# A helical minibinder against an archaeal DUF1922 protein

Our target is a DUF1922 domain-containing protein from Archaea.

Target sequence: MSEQRWLVIRCPHCEQCFGHRSLTGRCPHCGQGLPRDSEVVCEVNSAQQLHIEVALANTPEELRGSLREKLERHNRSFEATEEFSPRSLMSYLRKKADENGVIDRVSVLLALQKHQSEISVDDLMERAESEGFALRLDDGHWQFFE

Its site combines a helical surface with neighboring strands and loops, and our 65-residue binder lays two helices across it.

Starting binder: SLKERLRKQLRSFARNFMDTYRQIIREESSSSDDDDADERRRRFMRGILSMLAIIIEVFEEYINQ

Predicted structure:
Amino acid sequence: MSEQRWLVIRCPHCEQCFGHRSLTGRCPHCGQGLPRDSEVVCEVNSAQQLHIEVALANTPEELRGSLREKLERHNRSFEATEEFSPRSLMSYLRKKADENGVIDRVSVLLALQKHQSEISVDDLMERAESEGFALRLDDGHWQFFE
Amino acid sequence: SLKERLRKQLRSFARNFMDTYRQIIREESSSSDDDDADERRRRFMRGILSMLAIIIEVFEEYINQ
Repeated sequence: MSEQRWLVIRCPHCEQCFGHRSLTGRCPHCGQGLPRDSEVVCEVNSAQQLHIEVALANTPEELRGSLREKLERHNRSFEATEEFSPRSLMSYLRKKADENGVIDRVSVLLALQKHQSEISVDDLMERAESEGFALRLDDGHWQFFE
Repeated sequence: SLKERLRKQLRSFARNFMDTYRQIIREESSSSDDDDADERRRRFMRGILSMLAIIIEVFEEYINQ
């Protein structure tokens, strides 16, 4: 992924923090233009570190220390070891997700039928969530990441 | 309930967290047809989802205290 400089910026209008390459443009949360003197919470050199710092900046202070330790430990462990999860069905499901990476219950059911699987939609997607391939948005929608 | 409101806030947090991911991918990405780029993108995505799972766990512990 990118090794370029990223800024963690705090929007002065809505107080939400986000990543951006420079102090230009608009806040992605409220849509208002960013003043040139907007607060830069920190600068990072990797996309993965950017996600850690954006998460921490949006996290209540009392949780921040614990969360930083867990995320940084996880990041080091993840870089040292990585497993490939079984792919045929998950790759198929990812291709069936919409433009935003969201898949609905009907699409998962059709994929299970096509692969002649006896696993229920809920069991499959709970497994996908536990393995880190998807996040449940509501009772009938899951977020895949492309 | 209070727990339900906190969970809604957590979902909004998660959506914003993933919007950051999408922005990075969009700025770096050409087509997804390159197998090496696809593999790097999937590894990055797995790392991001694992972080999100940790964030959810921390928030849920806080909610349930």

Every structure and binding effect here is computed rather than measured. Each candidate edits the best binder so far, the incumbent, and is compared with it.

## The central contacts

As for leucine in place of both Phe17 and Ile54, the binder ends up with weaker predicted binding. Phe17 rests on the target's His51 and Ala55, and Ile54 on its Lys70, Leu71 and His74. The candidate has no reliable pose, so we cannot say which edit matters.

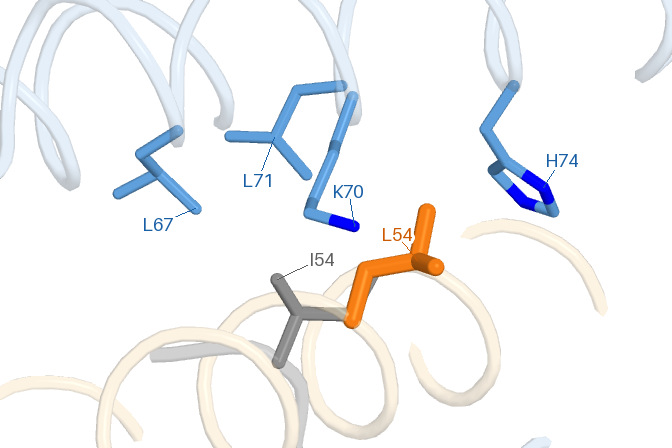
Leucine (orange) in place of Ile54 (gray), near target Leu67, Lys70, Leu71 and His74 (blue). Here and below, any dashes link polar atoms that lie close in one sampled model; a bond that most other predictions lack is treated as absent in the text.

Aspartate in place of Asn16, with glutamate in place of Asp36, shifts predicted binding favorably. Asp16 keeps the hydrogen bond to target His29 but stops packing there, and position 36 makes no lasting contact. The contacts leave the gain unexplained. Both edits carry forward.

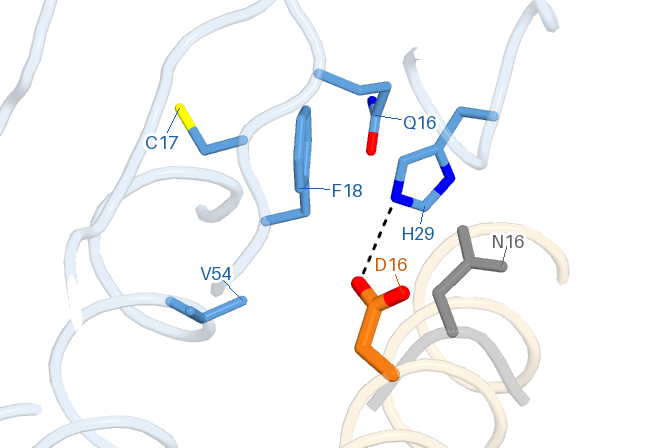
Aspartate in place of Asn16, near target Phe18, His29 and Val54.

With leucine in place of Ser12, alanine for Phe17, valine for Thr20 and arginine for Gly47, it seems the candidate binds far more strongly in the model. Leu12 packs against target Gln16 and His29, which serine only grazes. Val20 keeps threonine's partners, while Ala17 nearly lets go of target His51. Where glycine offers almost nothing, Arg47 lies against target Gln48 and Phe78, hydrogen-bonds to Asn75 and forms a salt bridge with Glu79. Filling those gaps plausibly helps, though no edit is isolated. All four join the incumbent.

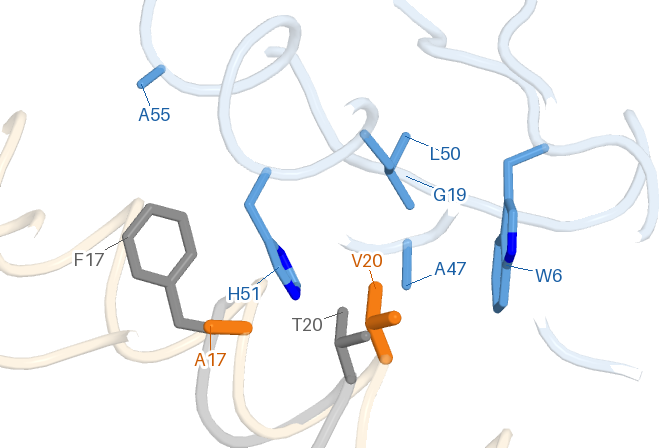
Valine in place of Thr20 and alanine in place of Phe17, near target Trp6, Leu50 and His51.

Tyrosine in place of Phe13, with valine in place of Ile24, seems to hurt predicted binding badly. Val24 still meets target Trp6, but Tyr13 loses target His51, keeping only Ala55. The binder shifts, and its Gln9 loses hydrogen bonds to target Ala55 and Thr59. Perhaps the added hydroxyl fits poorly. The incumbent stays.

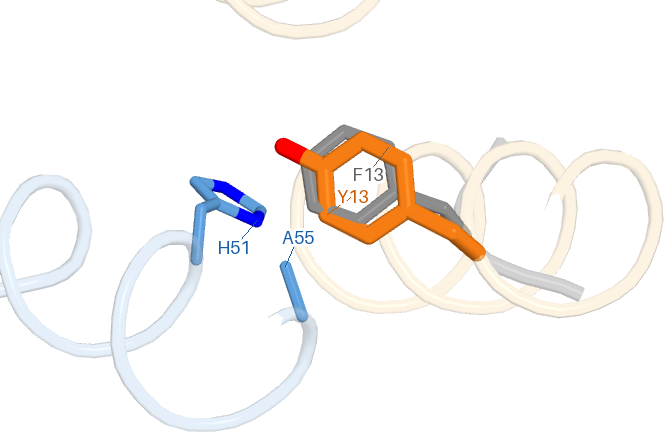
Tyrosine in place of Phe13, near target His51 and Ala55, with the old binder overlaid on the new pose.

## The strand edge and the charged flank

Think of histidine in place of Asp19, with valine in place of Ser31, as a predicted upgrade. Aspartate only brushes target Pro28. Histidine packs against it and hydrogen-bonds to the target's His20 and Gly19 backbone. A ring that both packs and hydrogen-bonds probably suits this edge, while loop position 31 stays off the target. We keep both edits.

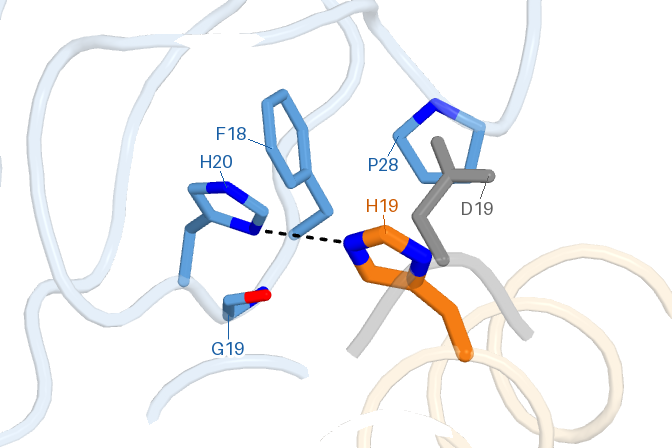
Histidine in place of Asp19, near target Gly19, His20 and Pro28.

As for phenylalanine in place of Asp16 and lysine in place of Ile48, modelled binding ends up much worse. By now Asp16 sits against target Phe18 and Val54 and hydrogen-bonds to the Gly19 backbone. Phenylalanine's ring cannot make that bond, and it loses contact as the pose moves. Lys48 still touches target His51, though its charge may be unwelcome. Neither is kept.

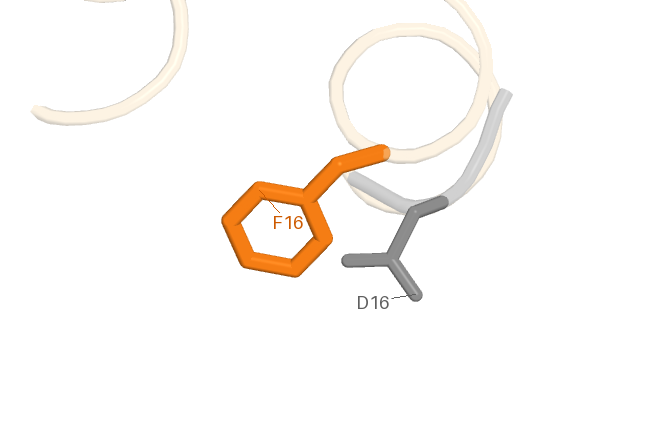
Phenylalanine in place of Asp16, with the old binder overlaid on the new pose and no target residue close enough to draw.

Aspartate in place of Arg43, with methionine in place of Arg46, shifts predicted binding unfavorably. Both arginines lie against target Phe78, and Arg43 pairs with target Glu82. Now Met46 loses contact and Asp43 puts a negative charge beside that glutamate, suggesting repulsion. The arginines stay.

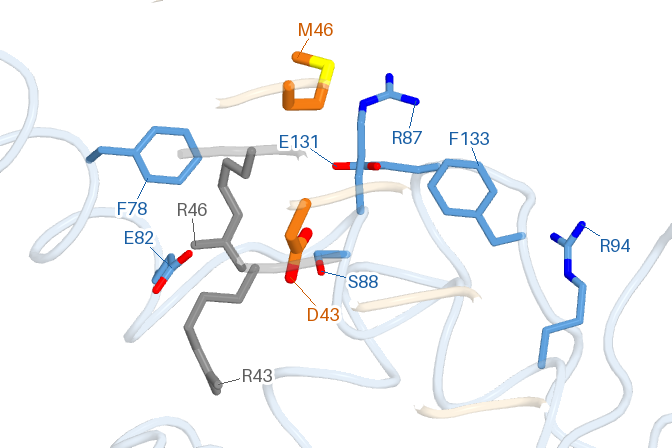
Aspartate in place of Arg43 and methionine in place of Arg46, near target Phe78 and Glu82.

With asparagine in place of Leu12, glutamine for Asp16, and glutamate for both Arg42 and Arg47, the candidate is expected to bind less strongly. Asn12 hydrogen-bonds to target Gln16 but loses Asn58. The binder's Gln16 keeps aspartate's contacts and adds a bond to target His51, and position 42 remains unengaged. Glu47 retains only target Phe78, so the lost links to Asn75 and Glu79 may outweigh the new bonds. We keep the incumbent.

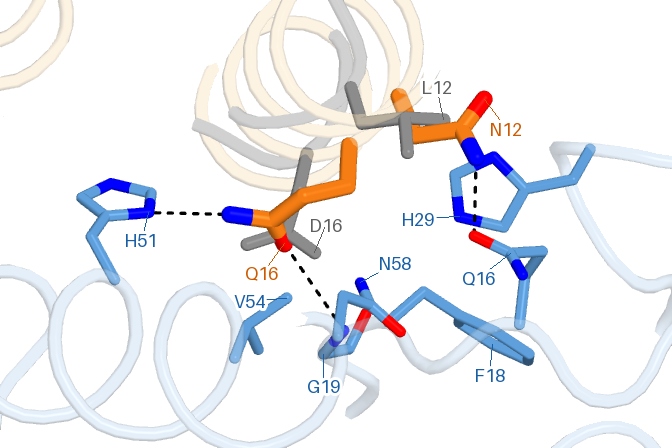
Glutamine in place of Asp16 and asparagine in place of Leu12, near target Gln16, His51 and Asn58.

Serine in place of Lys8, tyrosine for Val20, glutamate for Asp38 and arginine for Leu49 together seem to hurt considerably in the prediction. Positions 8, 38 and 49 have little or no contact either way. Tyr20 loses valine's packing on target Trp6 and hydrogen-bonds to the target's Gly19 backbone, which binder His19 releases. The ring may be too bulky here. None carries forward.

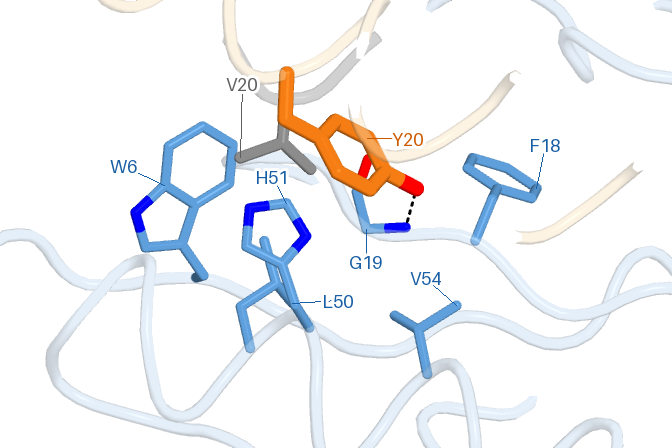
Tyrosine in place of Val20, near target Trp6, Gly19, Leu50 and His51.

Think of proline in place of Gln23, with aspartate in place of Glu27, as a large predicted downgrade. Glutamine's packing on target Trp6 and its hydrogen bonds to Gly19 and His20 disappear, the shorter Asp27 loses the salt bridge to target Arg21, and the binder moves. Proline lacks a backbone NH and may disrupt the helix. The incumbent holds.

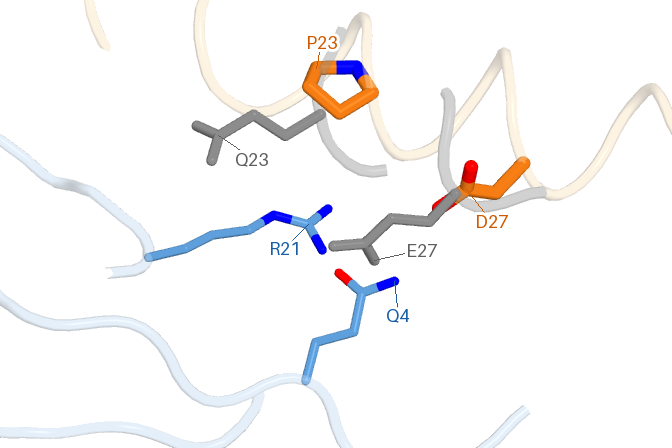
Proline in place of Gln23 and aspartate in place of Glu27, near target Gln4 and Arg21, with the old binder overlaid on the new pose.

As for isoleucine in place of Gln23, asparagine for Glu28, arginine for Glu39 and lysine for Tyr62, predicted binding ends up better. Ile23 keeps only target Trp6, so glutamine's hydrogen bonds look dispensable. Asn28 loses a faint touch on target Met1, Arg39 gives up a salt bridge to target Arg87, and Lys62 keeps target Leu63 but loses Glu62. Isoleucine may suit the tryptophan ring, but these losses hardly explain a gain. All four carry forward.

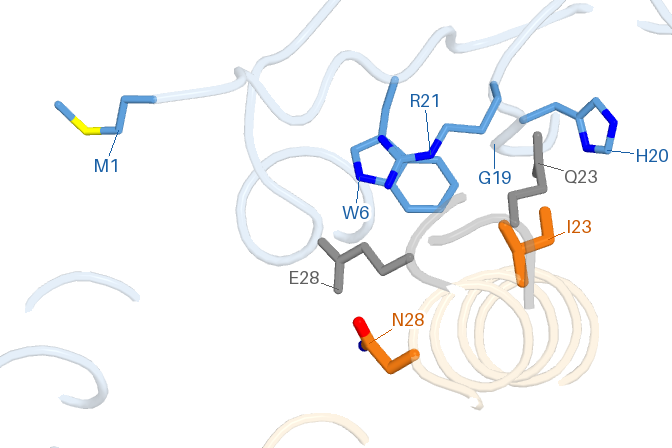
Isoleucine in place of Gln23 and asparagine in place of Glu28, near target Met1, Trp6 and His20.

## Around the target's Asn58 and His51

Asparagine in place of Leu12, glutamate for Arg39, alanine for Arg46 and lysine for Phe59 shift computed binding sharply downward. Asn12 again trades target Asn58 for a bond to Gln16. Glu39 merely grazes target Arg87, and Ala46 still meets target Phe78. Lys59 keeps target Thr59 but loses Pro60 and Leu63, and the pose shifts. Lost hydrophobic packing is a plausible cause. The incumbent remains.

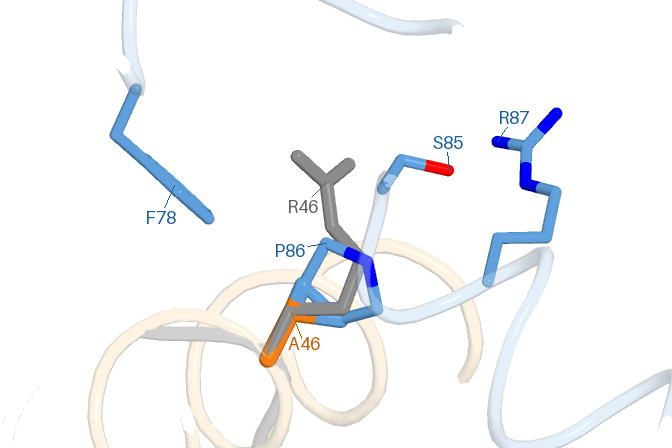
Alanine in place of Arg46, near target Phe78 and Arg87, with the old binder overlaid on the new pose.

With proline in place of Asp16, aspartate for His19, methionine for Phe44 and glutamine for Phe59, the candidate seems far weaker in the model. Pro16 touches target His29 instead of Phe18, Gly19 and Val54. Asp19 loses histidine's contacts, Met44 loses a faint touch on target His51, and Gln59 only skims target Leu63. Both helices apparently lose their grip, and we keep nothing.

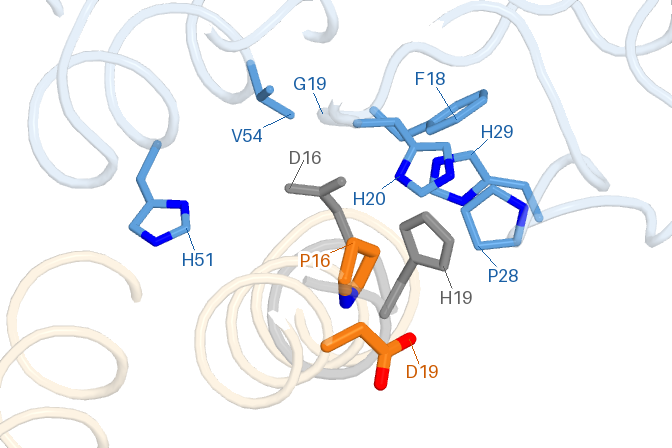
Proline in place of Asp16 and aspartate in place of His19, near target Gly19, His20 and His29.

Arginine in place of Lys8, isoleucine for Leu12, tryptophan for Phe13 and methionine for Ile23 seem to hurt predicted binding greatly. Arg8 makes no lasting contact, while Met23 adds target His20. Ile12 keeps target Gln16 but loses His29 and Asn58. Trp13 trades packing on target His51 for a bond to its backbone and a contact with Val54. As with tyrosine, binder Gln9 loses its hydrogen bonds, hinting that larger rings crowd position 13. The incumbent stays.

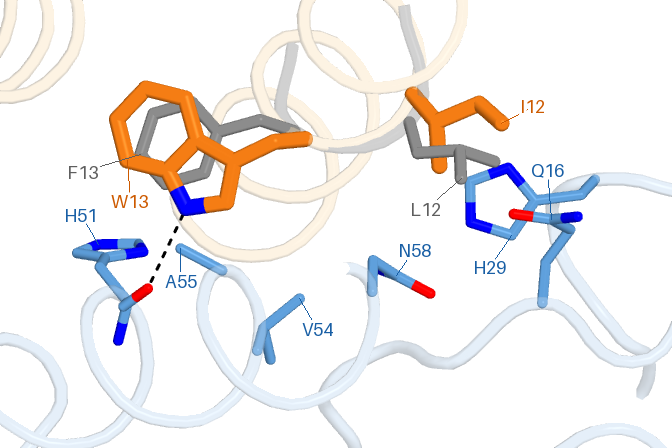
Tryptophan in place of Phe13 and isoleucine in place of Leu12, near target His51, Ala55 and Asn58.

Think of arginine in place of Leu12, glutamine for Phe44, proline for Arg46 and isoleucine for Met51 as a steep predicted downgrade. Arg12 holds only target Gln16, position 44 stays marginal, and Pro46 leaves target Phe78. Branched Ile51 meets target Gln48 and His51 but misses Ile52 and Leu71, which methionine reaches. The pose shifts, perhaps through poorer packing and a disturbed helix. These edits are dropped.

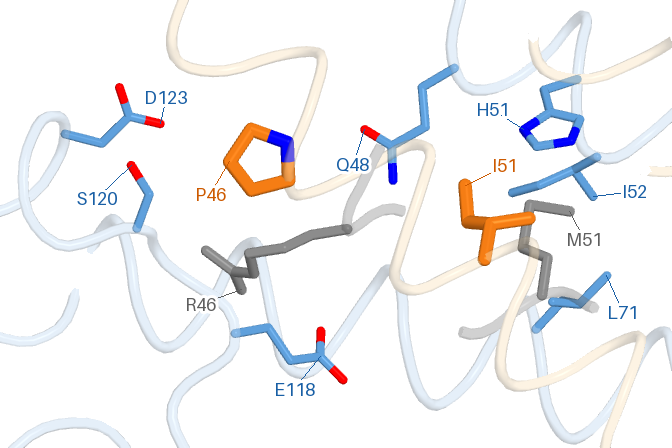
Isoleucine in place of Met51 and proline in place of Arg46, near target Gln48, His51, Ile52 and Leu71.

## The polar rim

As for proline in place of Glu27 and glutamine in place of Arg43, expected binding ends up worse. Pro27 abandons target Arg21. Gln43 hydrogen-bonds to target Glu82, but arginine's salt bridges to Glu79 and Glu82 vanish, along with its packing on Phe78. Lost charge pairing probably contributes, and the incumbent stands.

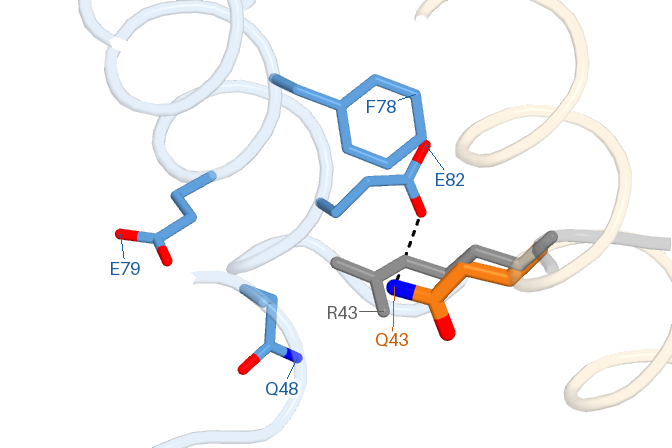
Glutamine in place of Arg43, near target Phe78, Glu79 and Glu82.

Glutamate in place of His19, with arginine in place of Phe44, shifts modelled binding unfavorably. Arg44 loses phenylalanine's light touch on target His51. Glu19, like the original aspartate, only brushes target Pro28 and lacks histidine's hydrogen bonds, suggesting that acids suit this spot less well. Neither edit is kept.

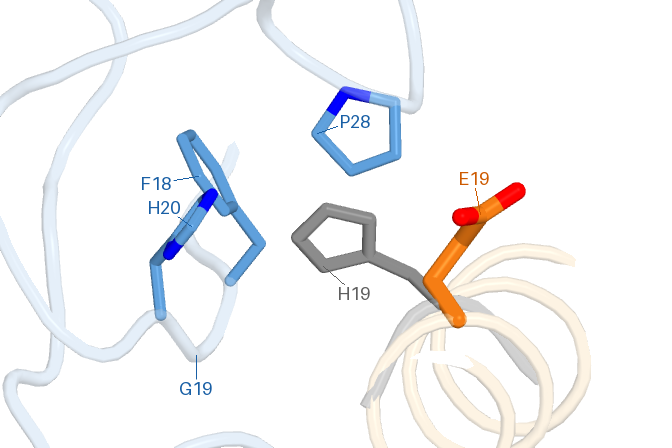
Glutamate in place of His19, near target Gly19, His20 and Pro28.

## What the target favors

The best design is the candidate that introduces Ile23, Asn28, Arg39 and Lys62. It has a confidently modelled interface and is predicted to bind far better than the start.

Final binder: SLKERLRKQLRLFARDAMHVYRIIIRENSSVSDDDEADRRRRRFMRRILSMLAIIIEVFEEKINQ

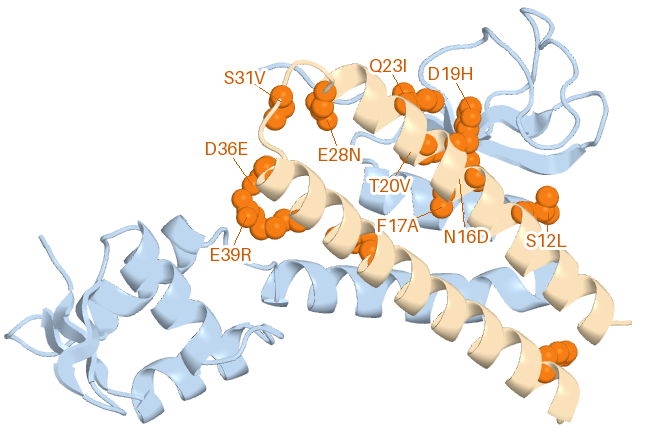
The final complex, with the target pale blue, the binder pale orange and side chains that differ from the start as orange spheres.

Because the edits come in groups, these preferences are inferences. On the binder's first helix, the predictions favor Leu12 against target Asn58, Phe13 against His51 and Ala55, and compact hydrophobic residues at 20, 23 and 24 against Trp6. They favor hydrogen bonding from binder Gln9, Asp16 and His19, and a Glu27 long enough to reach target Arg21.

On the second helix, they favor arginines at 43 and 47, lying against target Phe78 and pairing with the acidic patch of Glu79 and Glu82. Hydrophobic Met51, Ile54 and Phe59 cover the target's surface from Ile52 to Leu71.

The predictions discourage prolines within the helices, larger rings at 13, bulky aromatics at 16 or 20, acids at 19, 43 or 47, and polar replacements at 12 or 59.